# A minibinder against an ABC transporter substrate-binding protein

A tryptophan on a helix near the target's C-terminus marks this site, which also takes in several methionines and a glycine-rich loop. The target is an ABC transporter substrate-binding protein from Gammaproteobacteria, and the binder has 68 residues. All structures and binding outcomes here are computed, not measured.

Target sequence: MTSIPRCFAVLVATTLLSGNLSAQEFNFTDVTGQEIKLEAPPRRIITLPNPAAATFIAIDGSTELLVGMNEGSKRAFESGMMSVMFPEAVDISSDILSENGGWMPNVEAIAELKPDLVIQWGERGDDIVAPLRNAGLPVALMVGGGNAGTEELARANMKMVADITGNTEKLSKLIDWRDRGLC

Starting binder: SDEEKEFLDFFGLDPDEKYSEYELSEFASVFGFILKNIVTPENLKKLKEFAKKNGQDFMLKFLDKNLG

Backbone model:
Amino acid sequence: MTSIPRCFAVLVATTLLSGNLSAQEFNFTDVTGQEIKLEAPPRRIITLPNPAAATFIAIDGSTELLVGMNEGSKRAFESGMMSVMFPEAVDISSDILSENGGWMPNVEAIAELKPDLVIQWGERGDDIVAPLRNAGLPVALMVGGGNAGTEELARANMKMVADITGNTEKLSKLIDWRDRGLC
Amino acid sequence: SDEEKEFLDFFGLDPDEKYSEYELSEFASVFGFILKNIVTPENLKKLKEFAKKNGQDFMLKFLDKNLG
């Protein structure tokens, strides 16, 4: 028996190439400079910061990536103009913050949604981030809440969303829109 | 202000919530972008009816001027 038959070697090479194409790693840097390493582009995202859900929809063009959002954001989809534009978002869970208040995550409720990425505030203390990471959930951070907000941070948040979704064309349009119409 | 309250009501944001100026600015730009770049003529008609039904004259004027 030869050590490696020709058919076997071709099969091994094809399997390695196919495996690499189907199991590609997905990496991006969050607004705080942390490298986030995922096994695939995320498809089940939970957004805790107020502006995050709408930013994902603006750049992605749909609600399909969102499986949870904070209740303040969800209110827009239940009673505001977003309920007219995206009626399907009523199915996106908003029971994801702790009753203890603040931005403290309800880790059990979040884990039940089986997210592959959670977006959380980065400048409001590790006590609202660590519980998610201790449960094994990948967490990317947004910055710019409260008095810390700047135009540069707003654009950084938008760029992170574009990196996550792969939609650099929509990022360019959103930045142009922001430059021309709103300050 | 009355315009700020109407903005919050139109977008379904809690008028009793304390939003930072940054949060309001980001909401305004992102929601404005969604309106300008994603809304359909059918949805625009429904949005005008929504604003009219809720007495949101500032937002109705904005929709008429900028998206009509």

Each variant is made from, and compared with, the reference, meaning the best design so far. Mutations are always in the binder.

## Helix 2 near the target's Trp177

The first variant has threonine in place of Ser29, which hydrogen-bonds to the target's Trp177 and Arg178. There is reason to expect that this makes binding stronger, and it becomes the reference. Thr29 keeps those bonds and also meets the target's Met158 and Leu174. Its added methyl probably fills a nonpolar gap while the hydroxyl stays available.

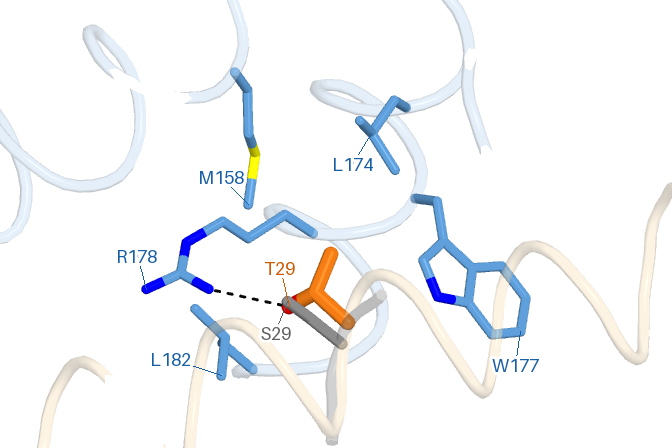
Threonine in place of Ser29 near Met158, Leu174, Trp177 and Arg178, with the old side chain gray, the new one orange and target residues blue. Dashes in these pictures mark polar contacts in a single prediction; a bond that most other predictions lack is treated as absent in the text.

Next comes tyrosine in place of Phe33, whose ring lies against the target's Ala58, Lys170, Lys173, Leu174 and Trp177. For this variant, the predicted strength of binding persists, and Phe33 stays. Tyrosine loses Lys170 and forms no new hydrogen bond, so the ring seems to be the useful part.

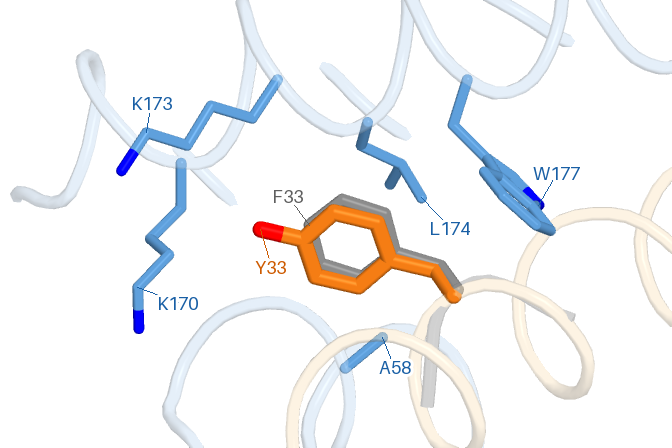
Tyrosine in place of Phe33, with the target's Ala58, Lys170, Lys173, Leu174 and Trp177.

Tyrosines now go in place of Val30, which touches the target's Ala54, Thr55, Ala58 and Leu174, and Gly32, which only grazes Trp177. With both applied, binding is presumably maintained, and the reference stands. Tyr30 trades Ala58 for Met158, and Tyr32 reaches the target's Cys183. The bulk appears to be accommodated without benefit.

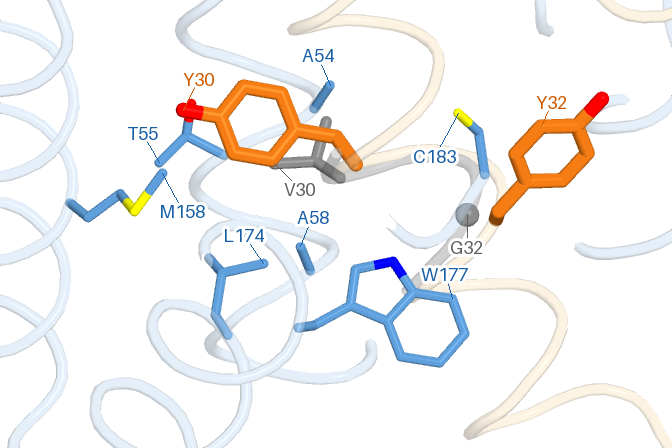
Tyrosines in place of Val30 and Gly32, with the target's Ala54, Thr55, Met158, Trp177 and Cys183.

## Around the target's Met81

This variant pairs leucine in place of Phe10 with methionine in place of Phe33. Phe10, in helix 1, rests on the target's Met81 and shares a backbone hydrogen bond with it, while Phe33 lies beside Trp177. There is reason to expect much weaker binding, and the pair is dropped. Leu10 keeps its Met81 contacts, but Met33 loses the target's Ala58, Lys170 and Trp177. A flexible chain may cover that patch less well than a ring, though either mutation could be responsible.

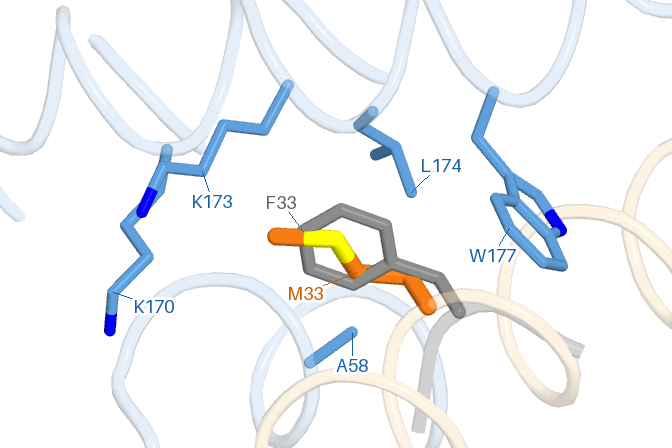
Methionine in place of Phe33, with the target's Ala58, Lys170, Lys173, Leu174 and Trp177.

Histidine in place of Phe10 changes the Met81 contact alone. For this variant, the predicted strength of binding shrinks, so Phe10 remains. The backbone bond survives, but the side chain no longer nestles against Met81, and the adjoining binder loop loses its bonds to the target's Arg75. A smaller, polar ring is probably a poorer partner for methionine.

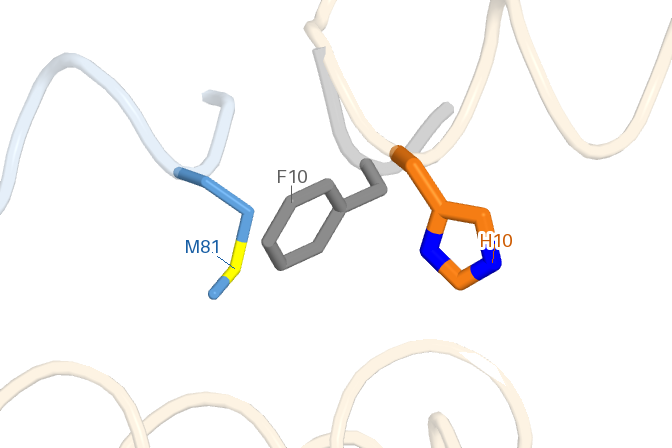
Histidine in place of Phe10, with the target's Met81.

## The N-terminal part of helix 2 and its loop

Threonine goes in place of Ser20, and serine in place of Tyr22. Ser20 hydrogen-bonds to the target's Gly144 backbone and touches Gly145 and Gly146, while Tyr22 covers Gly149, Thr150 and Glu151. With these applied, binding is presumably maintained, and neither is kept. Thr20 retains only Gly146, but Ser22 takes over the bond to Gly144, which may offset the lost ring.

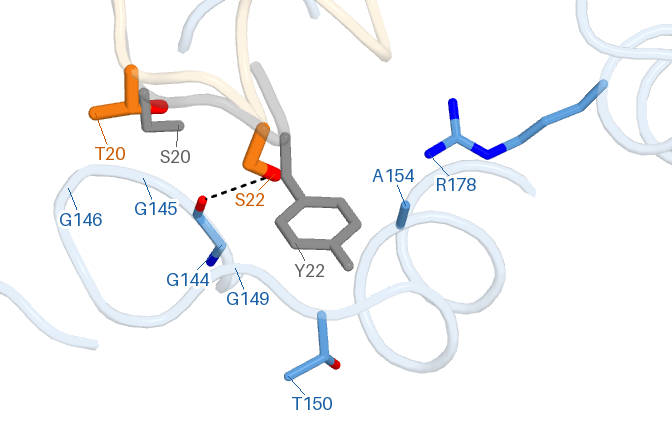
Threonine in place of Ser20 and serine in place of Tyr22, with the target's Gly144, Gly145, Gly146, Gly149 and Thr150.

Next are alanine in place of Glu26 and leucine in place of Val30. Glu26 touches the target's Pro51, Ala154 and Met158 and hydrogen-bonds to Asn157, while Val30 sits by Ala54 and Ala58. There is reason to expect binding that is neither stronger nor weaker, so the reference holds. Ala26 has little contact left, and Leu30 keeps most of valine's partners. The glutamate looks dispensable, at least alongside leucine.

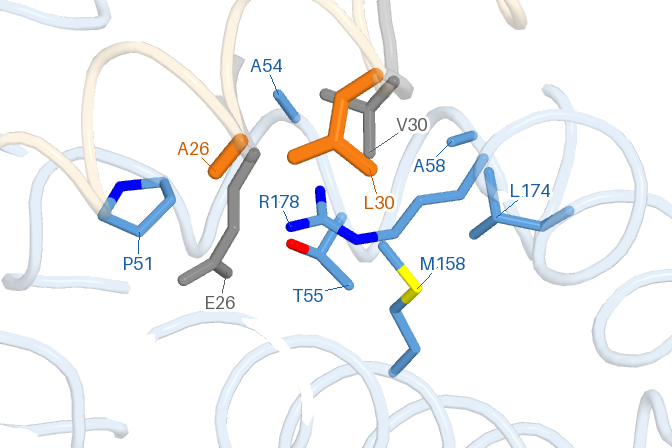
Alanine in place of Glu26 and leucine in place of Val30, with the target's Pro51, Ala54, Thr55, Met158 and Leu174.

Another variant has tryptophan in place of that same Glu26, and isoleucine in place of Lys36, which leans on the target's Trp177. The predicted strength of binding persists, and the pair is set aside. Trp26 reaches the target's Trp121 and Met142 and hydrogen-bonds to Thr55, while Ile36 stays on Trp177. The binder's Ser20 and Glu23 lose contacts, perhaps cancelling any gain.

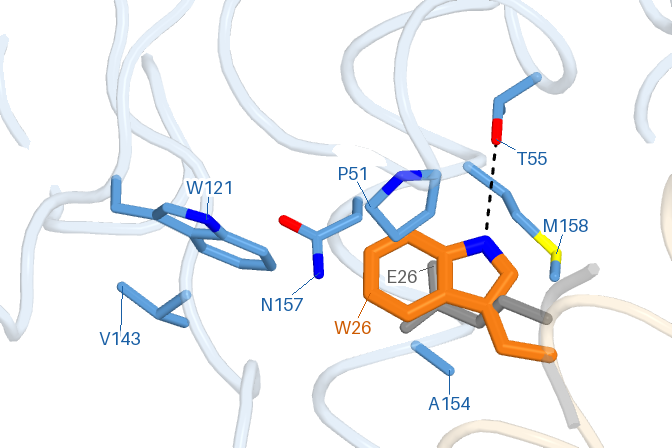
Tryptophan in place of Glu26, with the target's Pro51, Thr55, Trp121, Asn157 and Met158.

Tyrosine in place of Phe27 comes with asparagine in place of Phe50. Phe27 lies on the target's Asn50 and Pro51, and Phe50, in helix 3, touches Gly80. With both applied, binding is presumably enhanced, and this becomes the reference. Tyr27 keeps the ring contacts and adds hydrogen bonds to the target's Asn50 and Ser73, whereas the binder's new Asn50 only brushes Val84. A hydroxyl finding polar partners is a plausible explanation, but neither mutation is tested alone.

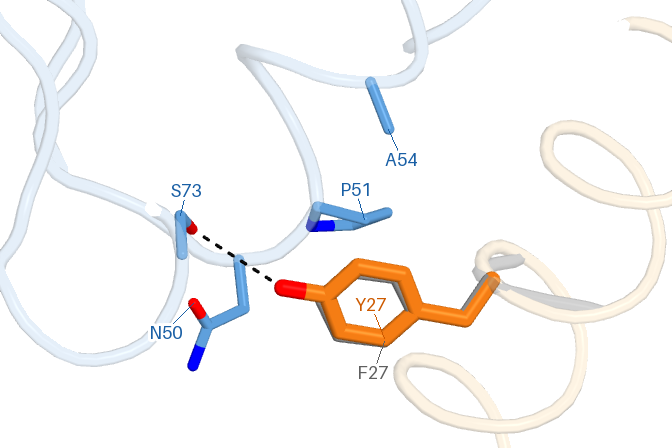
Tyrosine in place of Phe27, with the target's Asn50, Pro51, Ala54 and Ser73.

Tyrosine then goes in place of Glu23, which touches the target's Trp121. There is reason to expect that this makes binding weaker, so Glu23 stays. Tyr23 meets the target's Asn50 instead, and the binder's Ser20 loses all contact with Gly144 through Gly146. The ring may crowd this corner, although Ser20 also lets go in variants that fare no worse.

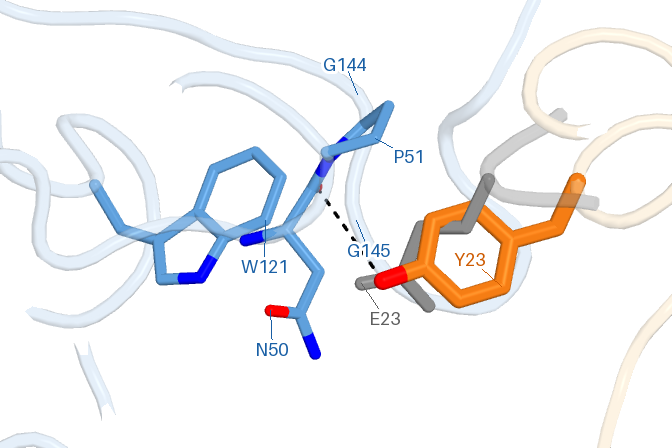
Tyrosine in place of Glu23, with the target's Asn50, Pro51, Trp121, Gly144 and Gly145.

## The flanks of the interface

In helix 3, arginine goes in place of Asn54, which has no lasting contact with the target. For this variant, the predicted strength of binding persists, and the reference is unchanged. Arginine makes no lasting contact either, so its charge probably has little to act on.

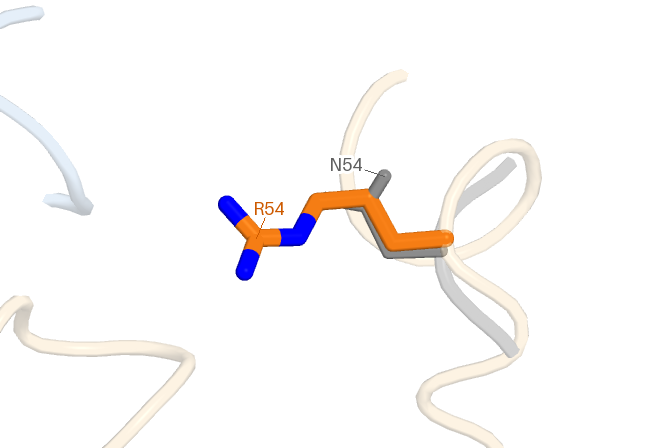
Arginine in place of Asn54, with no target residue near enough to draw.

Tyrosine in place of Phe10, the partner of the target's Met81, is combined with leucine in place of Ser25, which hydrogen-bonds to the target's Arg178. With these applied, binding is presumably much reduced, and both are discarded. Tyr10 keeps its Met81 contacts, while Leu25 touches Arg178 without hydrogen-bonding to it. Losing that polar pairing may be the cost, but the tyrosine could contribute too.

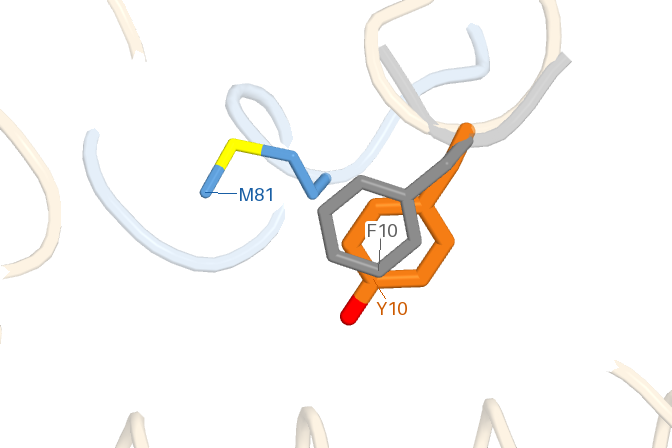
Tyrosine in place of Phe10, with the target's Met81.

## Helix 2 near the target's Met85 and Phe86

Alanine goes in place of Ile34, which sits among the target's Ile57, Ala58, Met82, Met85 and Phe86. There is reason to expect binding that is neither stronger nor weaker, and Ile34 is retained. Ala34 touches only Met85. The contacts do not explain why so much lost packing matters so little.

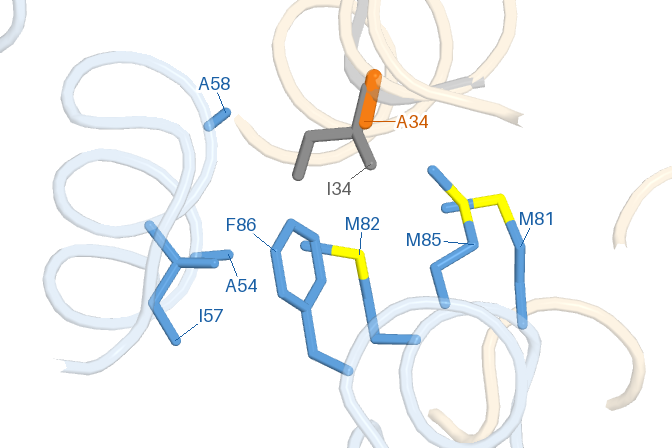
Alanine in place of Ile34, with the target's Ile57, Ala58, Met82, Met85 and Phe86.

Next are leucine in place of Lys36, beside the target's Trp177, and tyrosine in place of Ile38, which touches Gly61, Met85 and Phe86. The predicted strength of binding grows, and this variant becomes the reference. Leu36 stays against Trp177. Tyr38 gives up Met85 but hydrogen-bonds to the target's Lys170 and the Ala58 backbone. It seems suited to a spot where nonpolar surface meets polar groups, though leucine may share the credit.

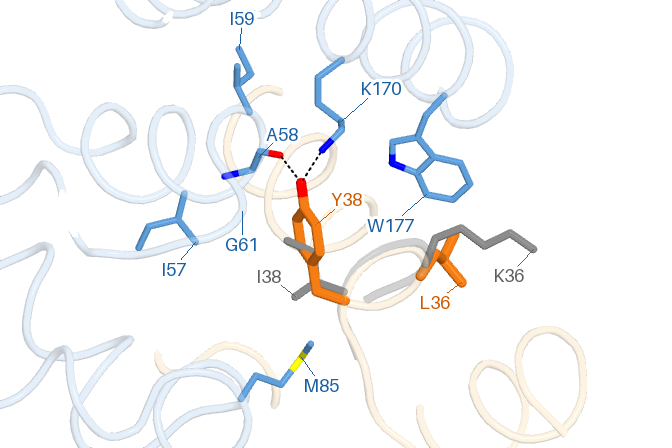
Leucine in place of Lys36 and tyrosine in place of Ile38, with the target's Ala58, Gly61, Met85, Lys170 and Trp177.

Lysine in place of Ile34, within its nonpolar pocket, comes with phenylalanine in place of Tyr38, the partner of the target's Ala58 and Lys170. With both applied, binding is presumably much reduced, and the reference stands. Lys34 keeps only Met85 and Phe86, while Phe38 touches Met85 and lacks tyrosine's hydrogen bonds. Since alanine is tolerated at 34, lost packing there seems an insufficient cause. A charge in the pocket, the missing hydroxyl, or both are more likely.

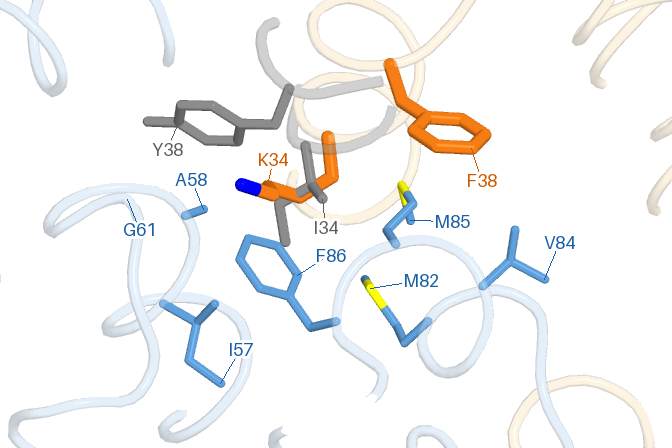
Lysine in place of Ile34 and phenylalanine in place of Tyr38, with the target's Ile57, Ala58, Met82, Met85 and Phe86.

## What the target wants from a binder

The best design carries Tyr27, Thr29, Leu36, Tyr38 and Asn50. It is predicted to bind far better than the starting binder, with a confidently modelled interface.

Final binder: SDEEKEFLDFFGLDPDEKYSEYELSEYATVFGFILLNYVTPENLKKLKENAKKNGQDFMLKFLDKNLG

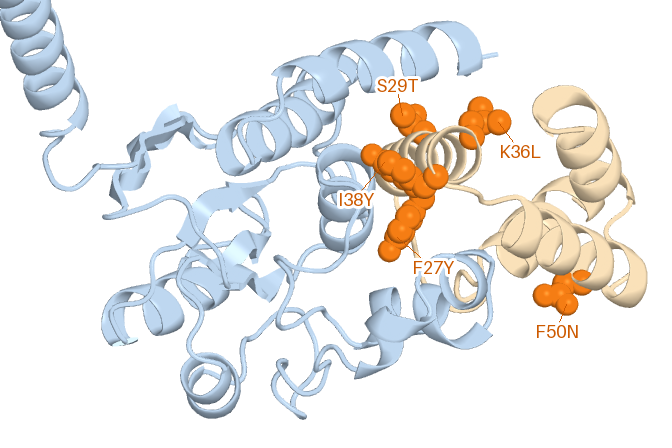
The whole final complex, with the target pale blue, the binder pale orange and side chains that differ from the start as orange spheres.

The predictions favor a helix that lays nonpolar side chains between the target's Trp177 and its Met81, Met82, Met85 and Phe86, with hydroxyls wherever polar partners are in reach. On the binder, that means threonine at 29 by Leu174 and Arg178, an aromatic ring at 33 beside Trp177, and phenylalanine at 10 against Met81. Tyrosines at 27 and 38 are favored for reaching the target's Asn50 and Ser73, and Ala58 and Lys170, respectively, though each arrives with a second mutation. Binder positions 26, 30 and 54 appear permissive, and 34 accepts a small or large nonpolar residue.

The predictions disfavor histidine at 10 and tyrosine at 23. On the less certain evidence of paired mutations, they also argue against other replacements for Phe10, losing the ring at 33, putting a charge at 34, and removing the hydroxyl at 25 or 38.